Mutating a minibinder against a bacterial potassium channel domain-containing protein

The starting design is a 91-residue minibinder that lays two helices against a largely helical site on its target, a bacterial potassium channel domain-containing protein.

Starting design: PPPPPPDPPDDPPRRRERPRRRPRIARRIAEIMEALAEEASELAAEELREARRVSPDDDDAGFVALLKALLFIHVAMAAVQLAVMLKALAR

Target: MGIHLWRNGAATLLLIMTLLTGHLAQMAVWAAAFVAAGQFETFTAAFYHSAVNYTTLGYGDIVMSKDWRLLGPQEAACGTLAFGWSTAALVTIVIRLGRYRHRAQMLISRALAKNS

The predicted pose of the binder on its target:
Amino acid sequence: MGIHLWRNGAATLLLIMTLLTGHLAQMAVWAAAFVAAGQFETFTAAFYHSAVNYTTLGYGDIVMSKDWRLLGPQEAACGTLAFGWSTAALVTIVIRLGRYRHRAQMLISRALAKNS
Amino acid sequence: PPPPPPDPPDDPPRRRERPRRRPRIARRIAEIMEALAEEASELAAEELREARRVSPDDDDAGFVALLKALLFIHVAMAAVQLAVMLKALAR
Repeated sequence: MGIHLWRNGAATLLLIMTLLTGHLAQMAVWAAAFVAAGQFETFTAAFYHSAVNYTTLGYGDIVMSKDWRLLGPQEAACGTLAFGWSTAALVTIVIRLGRYRHRAQMLISRALAKNS
Repeated sequence: PPPPPPDPPDDPPRRRERPRRRPRIARRIAEIMEALAEEASELAAEELREARRVSPDDDDAGFVALLKALLFIHVAMAAVQLAVMLKALAR
């Protein structure tokens, strides 16, 4: 049952979806802080603003009050680092899966060579 | 004829906007974010330990623990960044 590691596509997809969910969770944490600061009446509006900041889109169609607007650029910095970290995690885990398969093939090849 | 209207006041009174409650609100939110960061970090560490401890026969449980840890790390990252920035705004 646990041999699905040979299905690297499914594991990679789950990993990508998890990392994307993690980014959405970060946007939600920032949005909750915006609501708590009284900047938005609904979480939906706060989340839209958070997503615009986090992804560095910076549409400027909605801007928080002068007392709080510095959080926008800070969230953009956080998002930049988070995307970088997510990419590193993705690559590291994918490489681990590839090395496992490579090692298995090398052991099989050497076993066959010894039996010749 | 009536006297000319007086000159405008020598200076307008300083626009005395009441201090906003931002420092207190920011401090309260920062405390909540610190608590969130601590809890998320502890949960991530627990899941990472579980991912390393799981036997080879239960590979799926170890992978799931890794995925959970990644989610908790994201929450902790956001909470830490918010706490730091909100403390700066509260000064």

The binder's second helix supplies most of the interface, from F63 to L89, with H74 near the middle. Its first helix adds contacts from R22 to L36. All structures and outcomes here are computational predictions, not measurements. Each design is compared with the reference, the best design so far, initially the starting one.

1. Q: What does L36M do in the binder's first helix? A: It is expected to reduce affinity sharply. L36 rests against target V29, whereas methionine finds no lasting partner, although binder L89 gains target W68. Branched leucine may fill this spot better than a flexible chain.

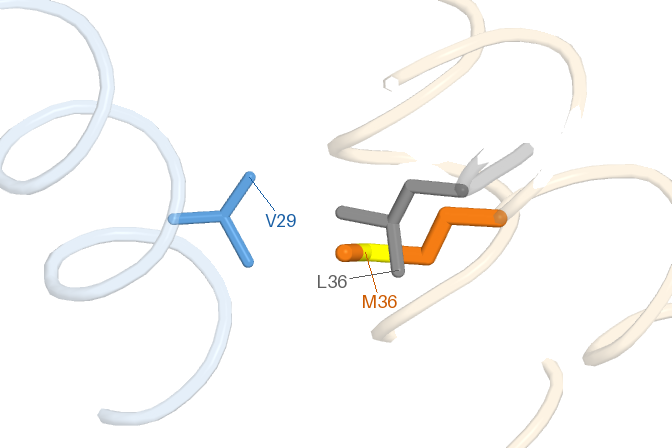
L36M beside target V29, with the old side chain gray, the new one orange and target residues blue. The close-ups each come from a single predicted structure, whose polar contacts are dashed; a bond that most other predictions lack is treated as absent in the text.

2. Q: What about A78Q, in the second helix? A: The design ranks far worse. A78 sits against target Q26 and V29, and with glutamine the binder cannot be placed reliably. There is probably room for only a small side chain.

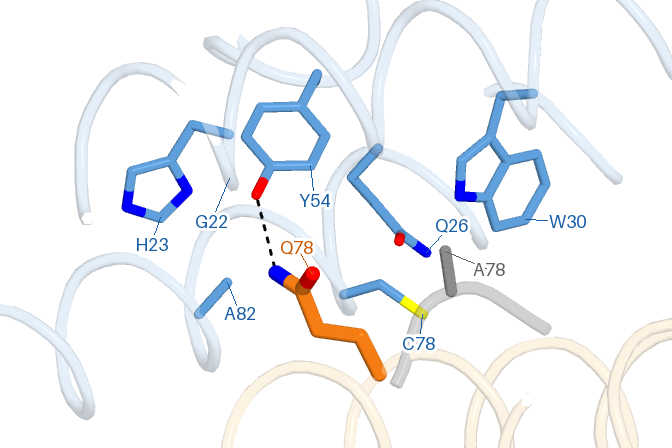
A78Q among target residues including G22, Q26 and W30.

3. Q: How does L36I+L89F fare, with a mutation in each helix? A: It is predicted to be strongly deleterious. The leucines touch target V29 and L71, respectively. Both replacements remain hydrophobic but alter shape, and no dependable complex emerges, so neither can be singled out.

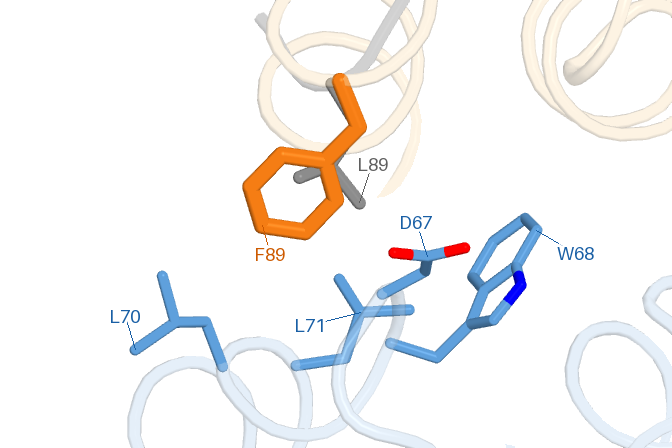
L89F with target D67, W68, L70 and L71.

4. Q: What follows from H74T, in the middle of the interface? A: Predicted affinity falls steeply. H74 nestles among target G22, H23, Q26 and W85 and hydrogen-bonds to target S86. The mutant's placement is uncertain; threonine is plausibly too short to span that pocket.

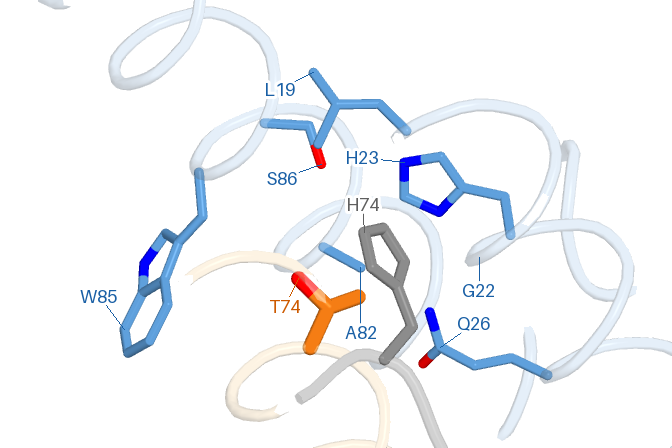
H74T with target residues including G22, H23, Q26, W85 and S86.

5. Q: Where does F63W+L82F rank? A: Far worse than the reference. F63 meets target A11, and L82 lies against target V29, W30 and A33. With both enlarged, no trustworthy binding arrangement appears. Crowding is possible at either position.

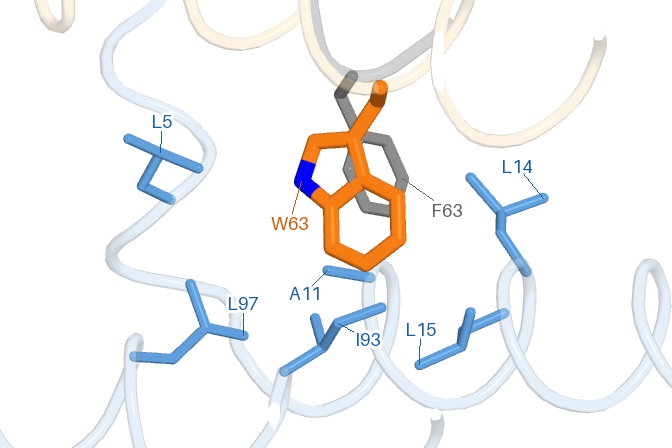
F63W laid onto the earlier design's pose, near target A11, L14, I93 and L97.

6. Q: What is the effect of binder L70Y? A: It is predicted to be neutral, and is not kept. Tyrosine retains leucine's contact with target W85, adds target T18, L19, S86 and A89, and hydrogen-bonds to the backbone of target L19. Meanwhile binder L36 and L66 lose target V29 and I93, which may cancel the gain.

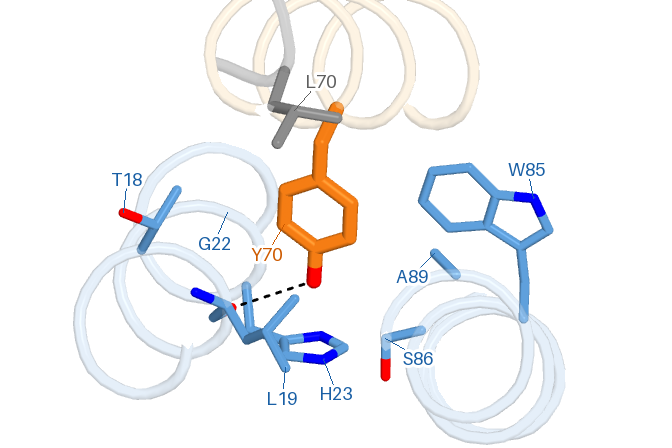
L70Y with target residues including T18, L19, W85, S86 and A89.

7. Q: And L67Q, a helical turn earlier? A: The modelled interface deteriorates. Leucine lies against target L15 and T18; glutamine instead hydrogen-bonds to target T18 and the backbone of target L14. Binder D59 and L89 gain target Y100 and W68, while binder L36 loses target V29. The new bonds apparently do not repay the lost nonpolar contact.

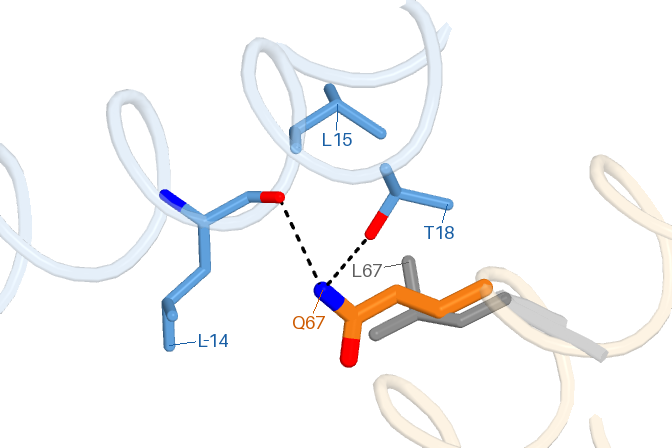
L67Q beside target L14, L15 and T18.

8. Q: What happens with F63Y, which adds a hydroxyl? A: A large drop in affinity is expected. Phenylalanine touches target A11, but the tyrosine design has no well-defined position on the target. Burying a hydroxyl in nonpolar surroundings may be costly.

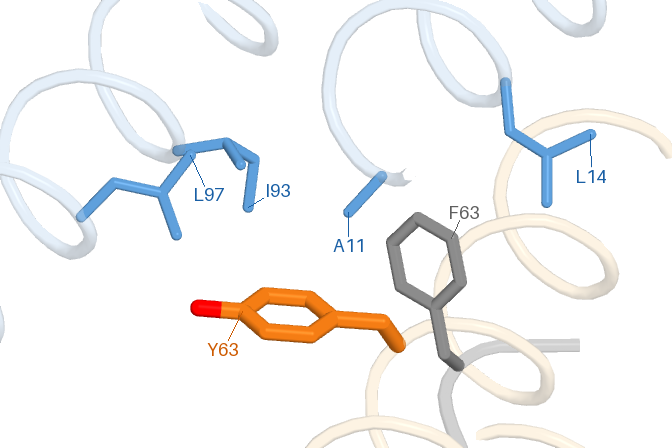
F63Y with target A11, L14, I93 and L97.

9. Q: How does I29A, in the first helix, compare? A: It ranks worse. Isoleucine covers target A33, A36 and A37, while alanine holds none of them. Binder L86 also loses target W68 and L71, though binder L89 gains that tryptophan. This alanine patch seems to need the binder to supply the bulk.

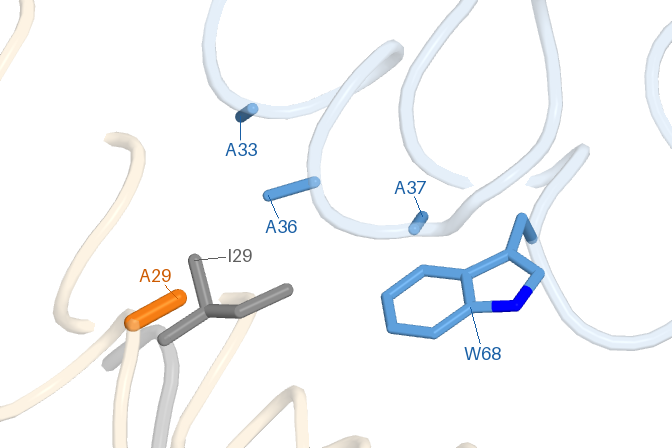
I29A facing target A33, A36, A37 and W68.

10. Q: What comes of I29M+L86W? A: The pair is predicted to be highly deleterious. In the reference, I29 covers the alanine patch and L86 meets target W68 and L71. The mutant complex is too uncertain to read. Tryptophan may be too large, but its effect cannot be separated from methionine's.

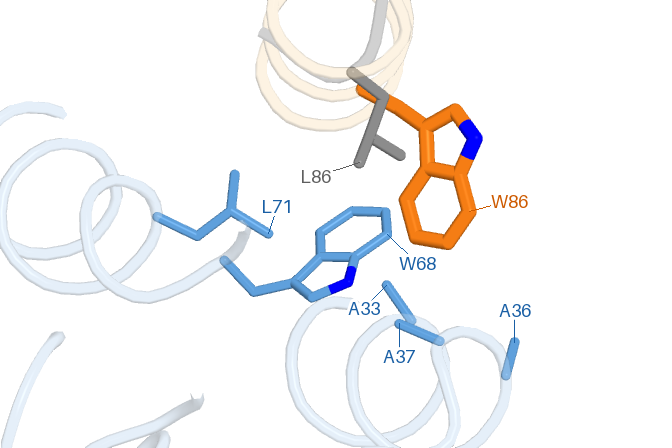
L86W with target A33, A36, A37, W68 and L71.

11. Q: What does D59P do in the loop before the second helix? A: It is expected to enhance affinity, and this design becomes the reference. Aspartate has no stable target partner; proline just grazes target Y100, and binder L89 gains target W68. These contacts explain little, since poorer designs gain the latter too. Proline might stiffen the loop.

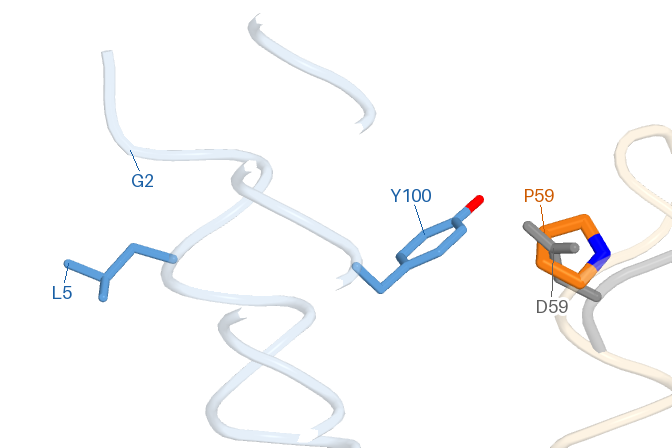
D59P near target G2, L5 and Y100.

12. Q: How does L67N+M77Y fare in the second helix? A: It ranks about level with the reference and is set aside. N67 trades target L15 for L14, stays against target T18 and hydrogen-bonds to it. Y77 keeps target A82 but loses target W85. Each mutation could be harmless, or one could offset the other.

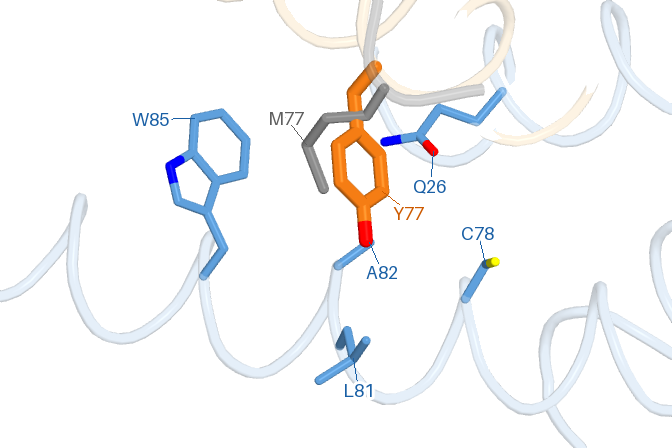
M77Y with target Q26, C78, L81, A82 and W85.

13. Q: What about M33K, in the first helix? A: Affinity is predicted to drop greatly. Methionine only brushes target V29, yet the lysine design finds no convincing placement. That faint contact hardly explains the result; a charge may be unwelcome beside this hydrophobic surface.

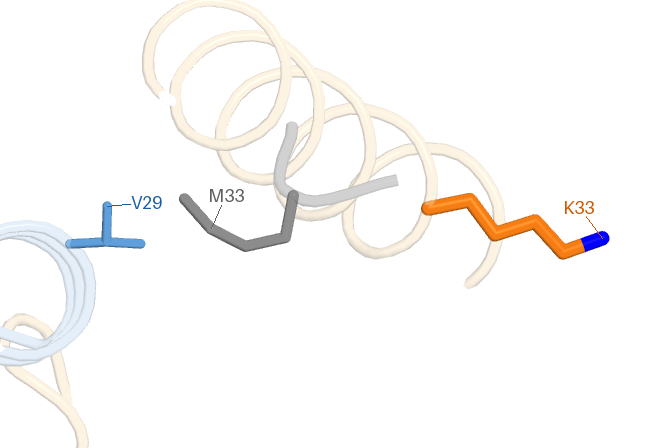
M33K laid onto the earlier design's pose, beside target V29.

14. Q: What is the outcome of R22M+L89M, at one end of the interface? A: The modelled interface improves, and both mutations join D59P in the reference. M22 stays against target D67 and W68, without arginine's hydrogen bond to the backbone of target D67. M89, like leucine, touches target W68 and L71. Flexible nonpolar chains may fit better around the tryptophan, but neither mutation can take sole credit.

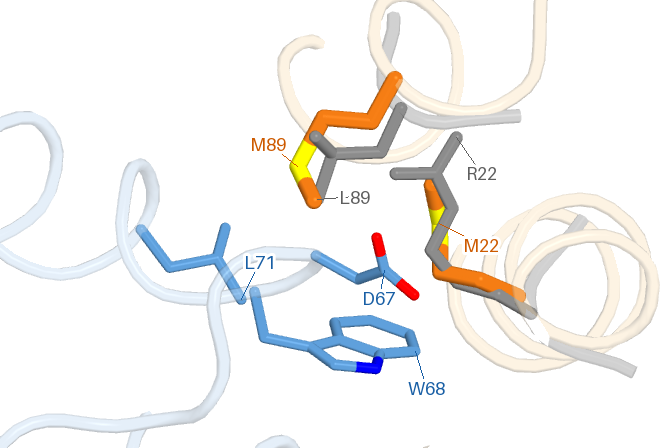
R22M+L89M with target D67, W68 and L71.

15. Q: Where does I29R rank? A: Much worse than the reference. Of the target's alanine patch, arginine retains only A36. Binder I25 and A26 lose target W68, and binder H74 loses a hydrogen bond to target Q26, although binder D60 gains a salt bridge to target R101. As with alanine, losing hydrophobic cover is the likely cost.

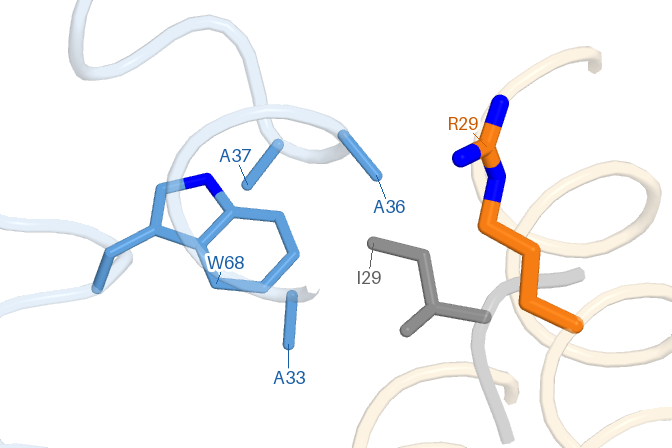
I29R facing target A33, A36, A37 and W68.

16. Q: What does L67R do? A: It is predicted to be severely deleterious. Leucine's contacts with target L15 and T18 give way to a complex that cannot be modelled with confidence. A long, charged chain probably suits this site even less than glutamine does.

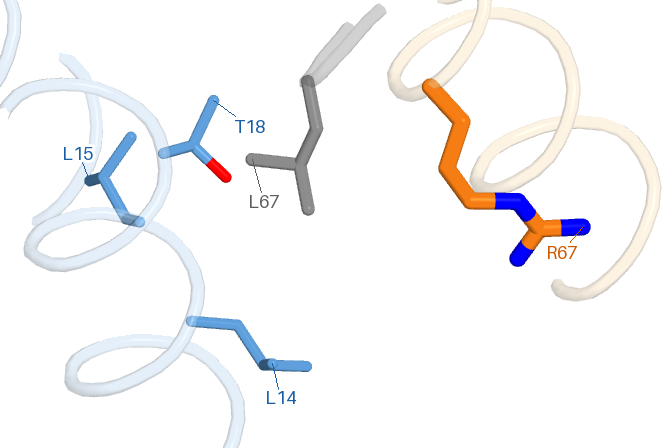
L67R laid onto the earlier design's pose, beside target L14, L15 and T18.

The best design overall is R22M+D59P+L89M, which ranks better than the start and has a confidently predicted interface.

Final design: PPPPPPDPPDDPPRRRERPRRMPRIARRIAEIMEALAEEASELAAEELREARRVSPDDPDAGFVALLKALLFIHVAMAAVQLAVMLKAMAR

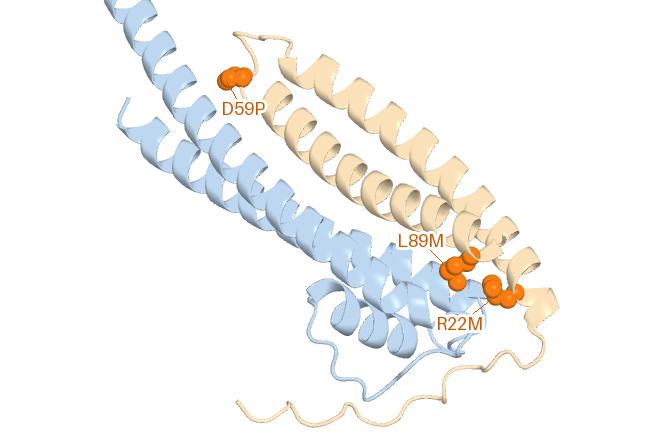
The whole final complex, with the target pale blue, the binder pale orange and the side chains of R22M+D59P+L89M as orange spheres.

Against this target, the predictions favor a mostly hydrophobic helical face with closely matched side-chain sizes. Binder F63 meets target A11 and L97, binder L67 meets target L15 and T18, and binder L36 and L82 share target V29. Binder I29 supplies nonpolar bulk over target A33, A36 and A37. At the centre, the models prefer histidine at binder position 74, hydrogen-bonded to target Q26 in the final design, and a small alanine at 78. Binder position 70, against target W85, accepts leucine or tyrosine.

The predicted gains lie at the ends: proline at binder loop position 59, and methionines together at binder positions 22 and 89, around target W68. The predictions argue against positive charge at binder positions 29, 33 and 67, smaller residues at 29 and 74, glutamine at 67 or 78, methionine at 36 and a hydroxyl on F63. Extra contacts or hydrogen bonds alone do not ensure higher predicted affinity.